Designing a nanobody against a cold-shock protein from Ideonella sakaiensis

This site on the Ideonella sakaiensis cold-shock protein poses a mixed chemical problem. Its strands expose aromatic and aliphatic side chains, which gain from being covered, close to arginines, which need water or polar partners. A binder has to accommodate both.

Target sequence: MTMPSDRLVANELQQGTVARLNPGAGFGYVRDAEGRHSYIFVIGRALKHSQARTLTVGKAVRFRVSGQGRVDELVVA

Starting nanobody (VHH): QVQLVESGGGLVQAGGSLRLSCAASGFTSSNYIFYWYRQAPGKEREWVAAIFGGEGIIRYADSVKGRFTISRDNAKNTVYLQMNSLKPEDTAVYYCNVDIPSSGSDLEEYWGQGTQVTVSA

A model of the two together, with the target as the first chain:
Amino acid sequence: MTMPSDRLVANELQQGTVARLNPGAGFGYVRDAEGRHSYIFVIGRALKHSQARTLTVGKAVRFRVSGQGRVDELVVA
Amino acid sequence: QVQLVESGGGLVQAGGSLRLSCAASGFTSSNYIFYWYRQAPGKEREWVAAIFGGEGIIRYADSVKGRFTISRDNAKNTVYLQMNSLKPEDTAVYYCNVDIPSSGSDLEEYWGQGTQVTVSA
Repeated sequence: MTMPSDRLVANELQQGTVARLNPGAGFGYVRDAEGRHSYIFVIGRALKHSQARTLTVGKAVRFRVSGQGRVDELVVA
Repeated sequence: QVQLVESGGGLVQAGGSLRLSCAASGFTSSNYIFYWYRQAPGKEREWVAAIFGGEGIIRYADSVKGRFTISRDNAKNTVYLQMNSLKPEDTAVYYCNVDIPSSGSDLEEYWGQGTQVTVSA
């Protein structure tokens, strides 16, 4: 994901929803609030395995995308 | 248009090996997660293995760990499942699957037609 050169919001968690989830494989997608992009997240990297048990498709989350366009933090409400 | 075509299934005796292939076409990005699933008659489809090529991450279901190996050949746009030490409980139709972003944030699920694996005792 290419972001503007202005990285003023790089450390801020943004709103999203879980769009796909395979808990056995440990992968999912989160959709941003504007519905413009979906990003891959990895359970055990972006969030702990214990938090992953509460995830379902459609769940509201907050997340941060790294400069490489990957989710590096995901927080479940 | 995205297509996934599985091949390599067949009849094999317990303890034998097969290599499945999933040939992908119709998409131009390399940063997707490919899955192998299987479904035995009368059972729910279950996840078997996954590969995320962009991060080099590979995962297996516990029932196949140490016996199955997933791999990807980027030049051929093909994902493989090497199945060794096959057991009768591995009998199933095997499917490959990928989720691809289409327009906006929508994700399109693509599945192959499946390839039958039958392991005789």

Every structure and every effect on binding described here is computed, not measured. Numbering is sequential along each chain and follows no antibody scheme.

In the starting model, the binder's CDR1 and CDR2 loops cover target Phe27 and Ile40, while CDR3 meets target Arg20, Tyr29 and Arg31. Each trial modifies the incumbent, the best design so far, and is compared with it. Substitutions are carried forward only where stated. Target residues are labelled as such, and all others belong to the binder.

Trial 1. Problem: What does asparagine in place of Gly104 do in CDR3? Solution: Predicted binding is essentially unchanged. Glycine only grazes target Gly35 and Arg36, and asparagine only grazes the first of these. Neighbouring Ser105 loses its backbone-to-backbone hydrogen bond with target Gly35, at no evident net cost.

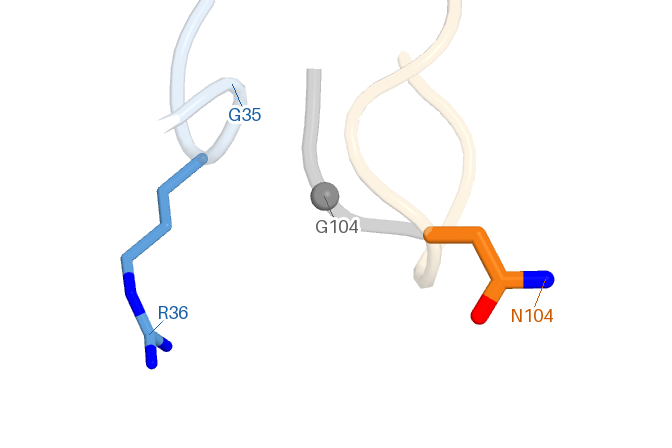
Asparagine (orange) in place of Gly104 (gray), with target Gly35 and Arg36 (blue). Dashes in these pictures mark polar contacts in a single prediction; only those that persist from model to model count as bonds in the text.

Trial 2. Problem: How does the design fare with leucine in place of Arg59, in CDR2? Solution: It is far less likely to bind, by the model. Arginine lies against target Ala25 and Phe27, whereas the variant cannot be placed reliably. Leucine may lack the necessary reach or polar tip.

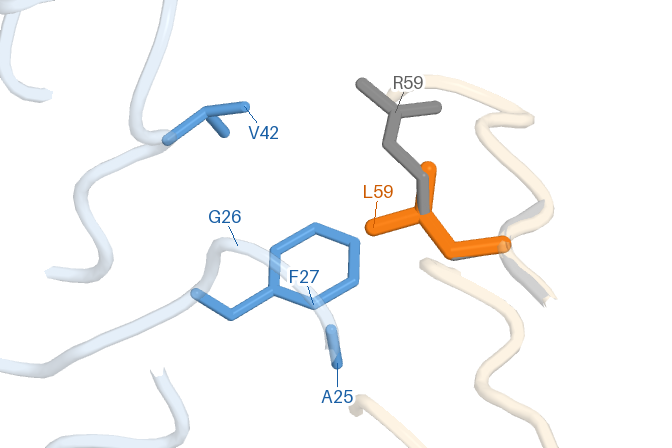
Leucine in place of Arg59, overlaid on the incumbent's pose, with target Ala25, Gly26, Phe27 and Val42.

Trial 3. Problem: What follows from tryptophan in place of Glu55, in CDR2, with valine in place of Leu107, in CDR3? Solution: The pair is expected neither to help nor to hurt. Tryptophan gives up the salt bridge to target Arg70 but rests against target Val42, Arg45 and Arg70. Valine still touches target Arg20 and Tyr29, losing the backbone hydrogen bond to that arginine and the contact with target Ser38. New hydrogen bonds from Gly54 and Arg59 may help balance the losses.

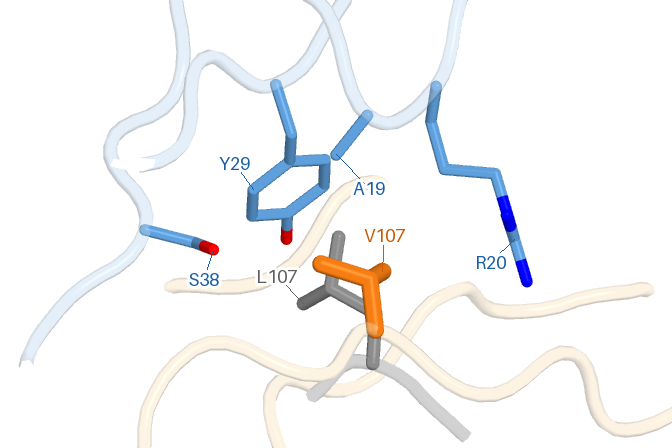
Valine in place of Leu107, with target Ala19, Arg20, Tyr29 and Ser38.

Trial 4. Problem: What is the effect of serine in place of Ile33, in CDR1? Solution: It is predicted to destabilize the complex greatly. Isoleucine covers target Phe27 and Ile40, and with serine no dependable binding geometry emerges. A small hydroxyl-bearing side chain is probably a poor cover for this nonpolar patch.

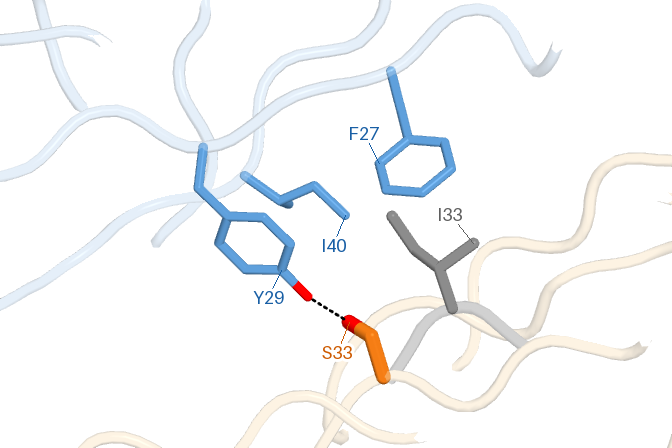
Serine in place of Ile33, with target Phe27, Tyr29 and Ile40.

Trial 5. Problem: What happens with aspartate in place of Glu55, in CDR2? Solution: The substitution is predicted to impair binding. Glutamate both lies along target Arg70 and pairs with its charge, while the variant's contacts are uncertain. Aspartate keeps the charge but is one carbon shorter. Since uncharged tryptophan is tolerated in the pair of trial 3, reach and packing may matter more here than charge.

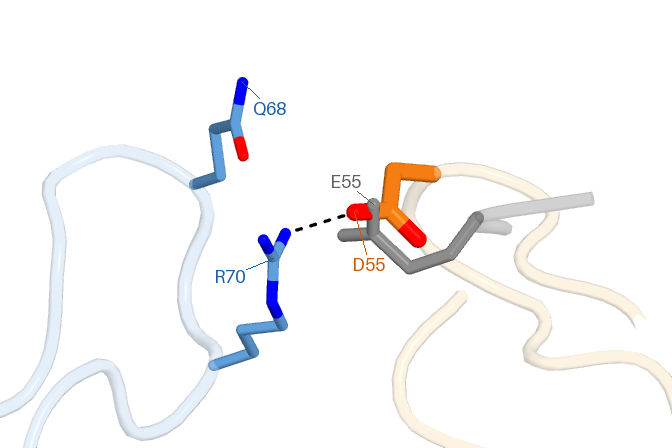
Aspartate in place of Glu55, with target Gln68 and Arg70.

Trial 6. Problem: How does threonine in place of Asn31, in CDR1, affect the design? Solution: By the model, it is about as likely to bind as before. Asparagine brushes target Ile40 and Arg70, and threonine brushes only the isoleucine, suggesting a peripheral position. Arg59 gains a hydrogen bond to the backbone of target Ala25 without evident benefit.

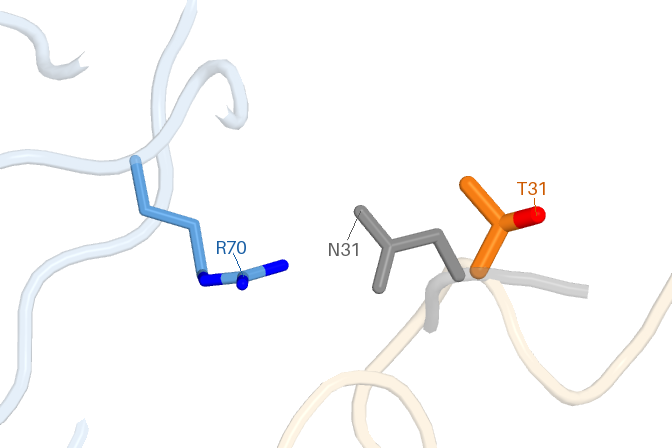
Threonine in place of Asn31, with target Arg70.

Trial 7. Problem: What does phenylalanine in place of Arg59 do in CDR2? Solution: It is expected to hurt badly. Arginine's contacts with target Ala25 and Phe27 give way to an uncertain arrangement. Aliphatic and aromatic replacements have now both fared poorly, so arginine's flexible length or charge probably supplies something that nonpolar bulk cannot.

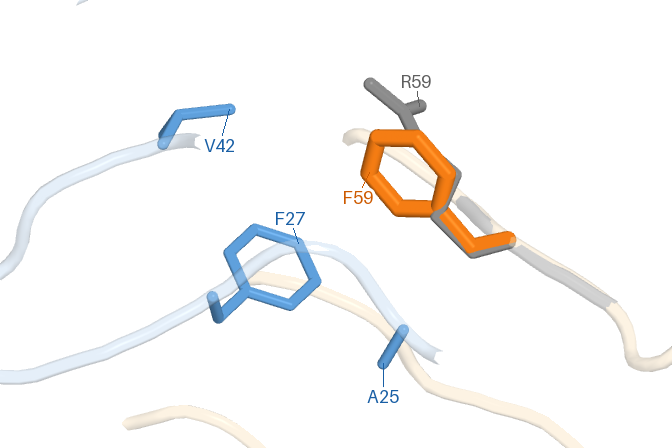
Phenylalanine in place of Arg59, overlaid on the incumbent's pose, with target Ala25, Phe27 and Val42.

Trial 8. Problem: What comes of tyrosine in place of Ala50, in CDR2, with tyrosine in place of Glu109, in CDR3? Solution: Together they are predicted to impair binding severely. In the incumbent, alanine sits against target Phe27 and glutamate forms a salt bridge with target Arg20. The variant has no trustworthy placement. Crowding at the ring, loss of the charge pair, or both could be responsible.

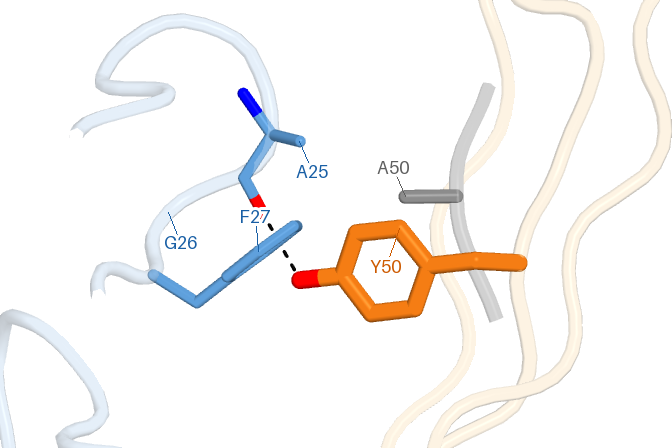
Tyrosine in place of Ala50, with target Ala25, Gly26 and Phe27.

Trial 9. Problem: How does asparagine in place of Ile33 fare in CDR1? Solution: The model makes binding much less likely. Isoleucine's fit against target Phe27 and Ile40 is replaced by no clear arrangement. Asparagine is closer to isoleucine in size than serine is, so their shared result suggests a need for nonpolar surface.

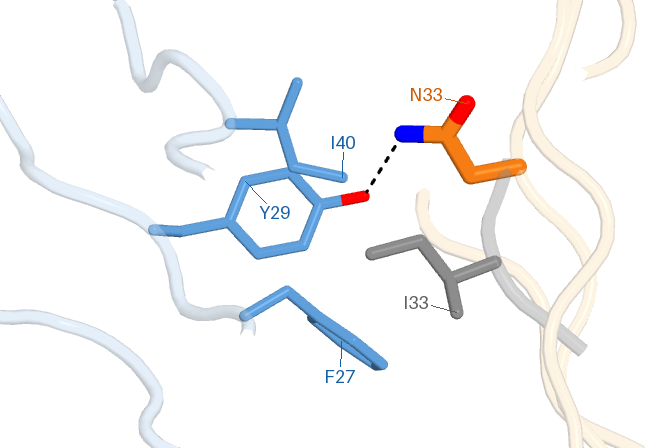
Asparagine in place of Ile33, with target Phe27, Tyr29 and Ile40.

Trial 10. Problem: What is the effect of glycine in place of Ser105, in CDR3? Solution: It is predicted to improve binding. Serine touches target Arg31, Gly35 and His37, hydrogen-bonding to the first two. Glycine instead makes backbone hydrogen bonds to target Arg31 and the backbone of target Arg36, and keeps the one to target Ser38. Leu107 also gains contact with target Ala19. Glycine's conformational freedom may let the loop settle more favorably. This variant becomes the incumbent.

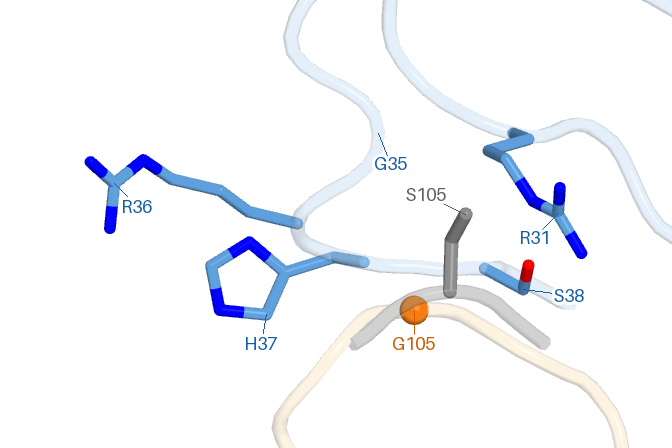
Glycine in place of Ser105, with target Arg31, Gly35, Arg36, His37 and Ser38.

Trial 11. Problem: What happens with leucine in place of Ile57, in CDR2, and alanine in place of Leu107, in CDR3? Solution: A large destabilization of the complex is predicted. Leu57 keeps isoleucine's partners, target Phe27, Val42 and Arg45. Ala107 touches only target Arg20, losing the backbone hydrogen bond to it and the packing against target Ala19, Tyr29 and Ser38. That lost coverage is a plausible cause, but neither substitution is tested alone.

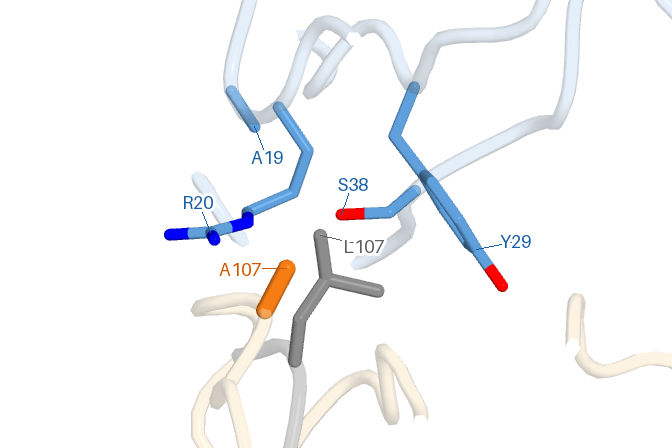
Alanine in place of Leu107, with target Ala19, Arg20, Tyr29 and Ser38.

Trial 12. Problem: With Gly105 now beside it, what does asparagine in place of Gly104 do? Solution: The predicted stability of the complex stays about the same. Either residue merely skims target Gly35 and Arg36. As in trial 1, the added amide seems to find no useful partner.

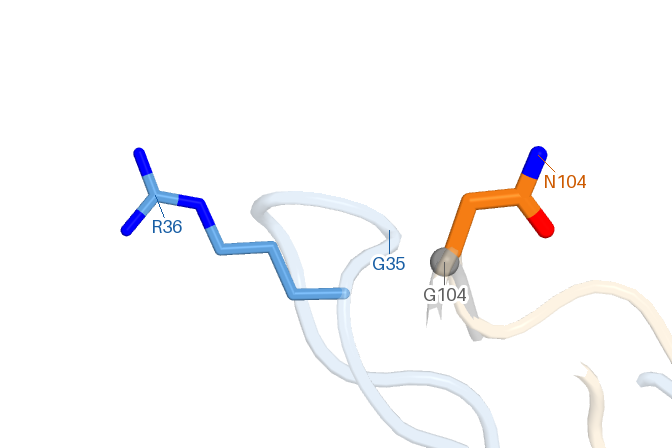
Asparagine in place of Gly104, with target Gly35 and Arg36.

Trial 13. Problem: What follows from methionine in place of Ala50 and leucine in place of Phe52, both in CDR2? Solution: The design is far less likely to bind, by the model. Both original residues meet target Phe27, and Phe52 also covers target Ile40 and Val42. The variant's position on the target is unresolved. Taken with trial 8, this hints at little room around position 50, though each trial includes a second substitution.

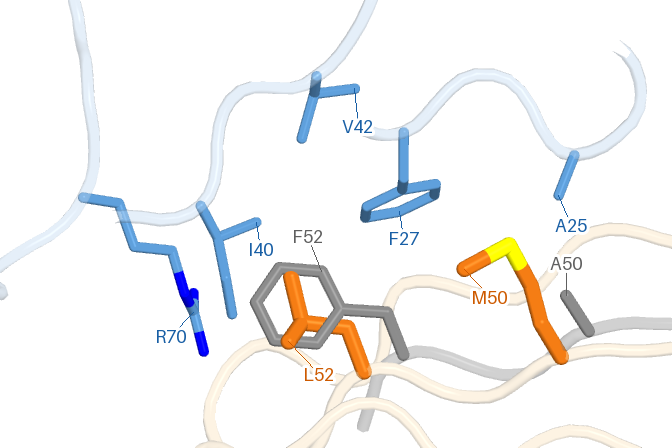
Methionine in place of Ala50 and leucine in place of Phe52, with target Ala25, Phe27, Ile40, Val42 and Arg70.

Trial 14. Problem: How does the design fare with isoleucine in place of Tyr35, in CDR1, and isoleucine in place of Phe52, in CDR2? Solution: The pair is expected to hurt. Position 35 shifts its contact from target Asn22 to target Phe27. Position 52 stays on that ring but loses target Ile40 and Val42. Ile57 also leaves target Phe27, and Arg59 leaves target Ala25. These losses may outweigh a new contact between Ile33 and target Tyr29, but cannot be assigned to one substitution.

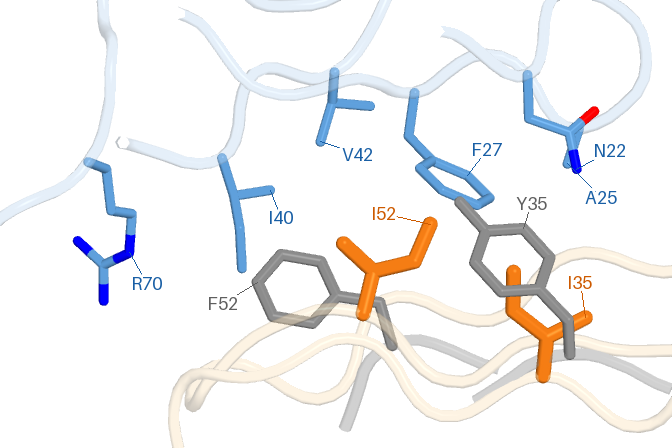
Isoleucine in place of both Tyr35 and Phe52, with target Asn22, Ala25, Phe27, Ile40, Val42 and Arg70.

Trial 15. Problem: What does phenylalanine in place of Leu107 do in CDR3? Solution: It is predicted to destabilize the complex. Like leucine, the ring touches target Ala19, Arg20, Tyr29 and Ser38, but the backbone hydrogen bond to the arginine disappears. So does the bond between Gly105 and target Arg36. The larger side chain may push the loop's backbone out of position.

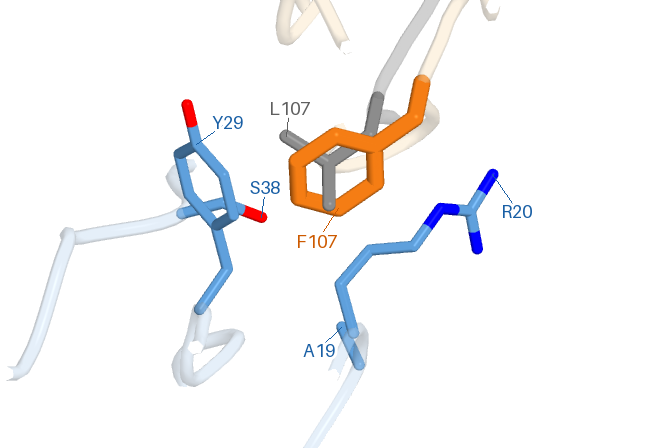
Phenylalanine in place of Leu107, with target Ala19, Arg20, Tyr29 and Ser38.

Trial 16. Problem: What is the effect of glutamine in place of Ile57, in CDR2? Solution: Impaired binding is predicted. Isoleucine spans target Phe27, Val42 and Arg45, whereas glutamine meets only the phenylalanine. Phe52 also loses contact with target Val42. A polar amide probably suits this largely hydrophobic surface less well than a branched hydrocarbon does.

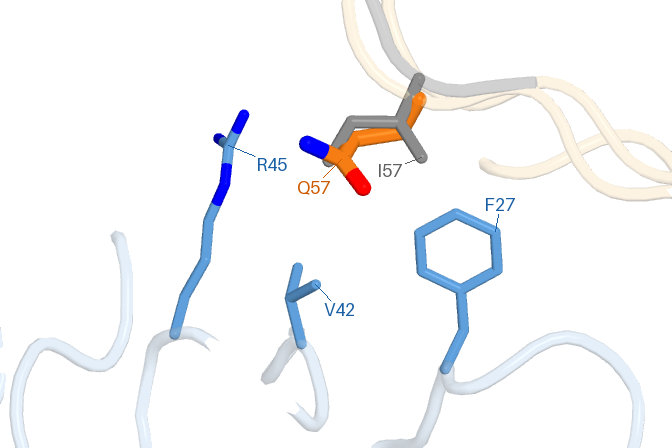
Glutamine in place of Ile57, with target Phe27, Val42 and Arg45.

Trial 17. Problem: What comes of aspartate in place of Glu55, in CDR2, with threonine in place of Leu107, in CDR3? Solution: The combination is expected to hurt greatly. Aspartate keeps the incumbent's salt bridges to target Arg45 and Arg70 but no longer lies against the latter. Threonine hydrogen-bonds to target Arg20 and touches target Tyr29, giving up leucine's packing against target Ala19, Arg20 and Ser38. Both substitutions may contribute, as the polar bonds apparently do not make up for lost packing.

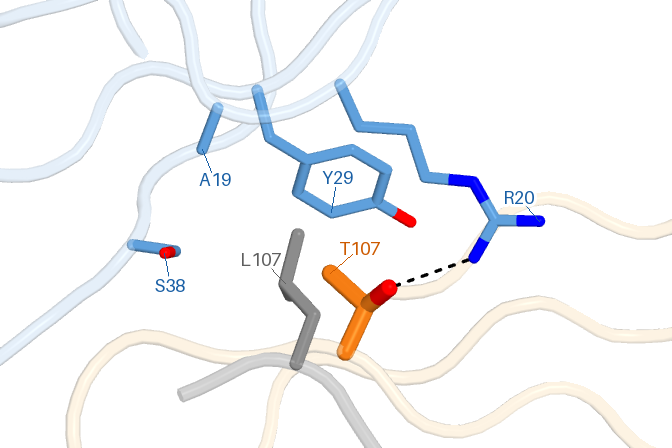
Threonine in place of Leu107, with target Ala19, Arg20, Tyr29 and Ser38.

Trial 18. Problem: What happens with isoleucine in place of Phe52, in CDR2, and tyrosine in place of Asp106, in CDR3? Solution: The pair is predicted to stabilize the complex. Ile52 keeps target Phe27 and Ile40 while losing target Val42. Tyr106 trades aspartate's salt bridge with target Arg31 for a hydrogen bond and packing, which may suit arginine's flat, polar end. The backbone hydrogen bond to that arginine passes from Gly105 to Gly104, and Ile33 gains target Tyr29. Neither substitution is isolated, so neither gets sole credit. Both are carried forward.

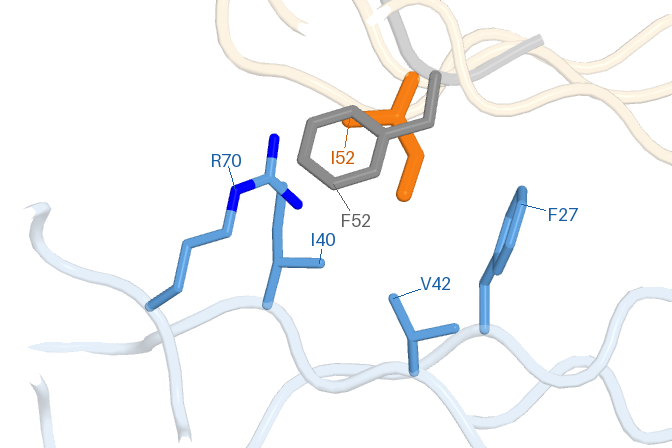
Isoleucine in place of Phe52, with target Phe27, Ile40, Val42 and Arg70.

The best design overall has isoleucine in place of Phe52, glycine in place of Ser105 and tyrosine in place of Asp106. By the model, it is far more likely to bind than the starting nanobody, although confidence in its interface is moderate.

Final sequence: QVQLVESGGGLVQAGGSLRLSCAASGFTSSNYIFYWYRQAPGKEREWVAAIIGGEGIIRYADSVKGRFTISRDNAKNTVYLQMNSLKPEDTAVYYCNVDIPSSGGYLEEYWGQGTQVTVSA

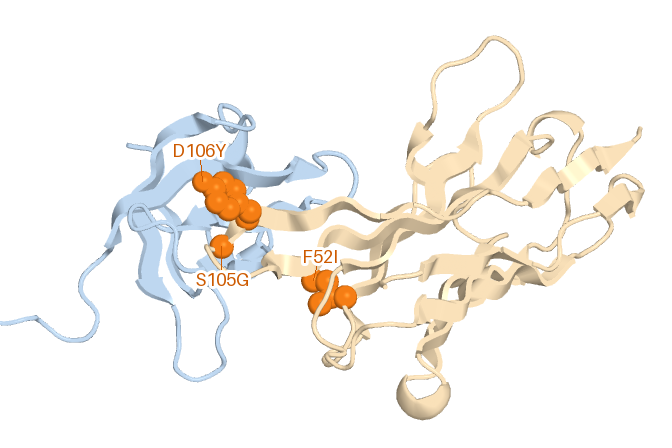
The whole final complex, with the target pale blue, the binder pale orange and the side chains that differ from the start as orange spheres.

The predictions favor a nonpolar cover over target Phe27 and Ile40, supplied by Ile33, Ala50, Ile52 and Ile57, with long, charged Arg59 alongside. They disfavor polar replacements at binder positions 33 and 57, and leucine or phenylalanine at 59. Enlarging Ala50 also looks risky, on the evidence of paired substitutions. Nearby, Tyr35, Tyr37 and Trp47 meet target Asn22, though their individual contributions are untested.

In CDR3, the predictions favor glycine at 105, bonding through its backbone, and a medium-sized aliphatic side chain at 107 against target Arg20 and Tyr29. Leucine serves well there, and valine is tolerated in one pairing. Phenylalanine is disfavored, as are the pairs containing alanine or threonine.

At the target's arginines, the predictions appear to favor packing as well as polar bonds. Asp99 offers both to target Arg20, Glu55 to target Arg70, and Tyr106, tested only together with Ile52, to target Arg31. Shortening Glu55 to aspartate is best avoided, because keeping the charge alone does not preserve predicted binding.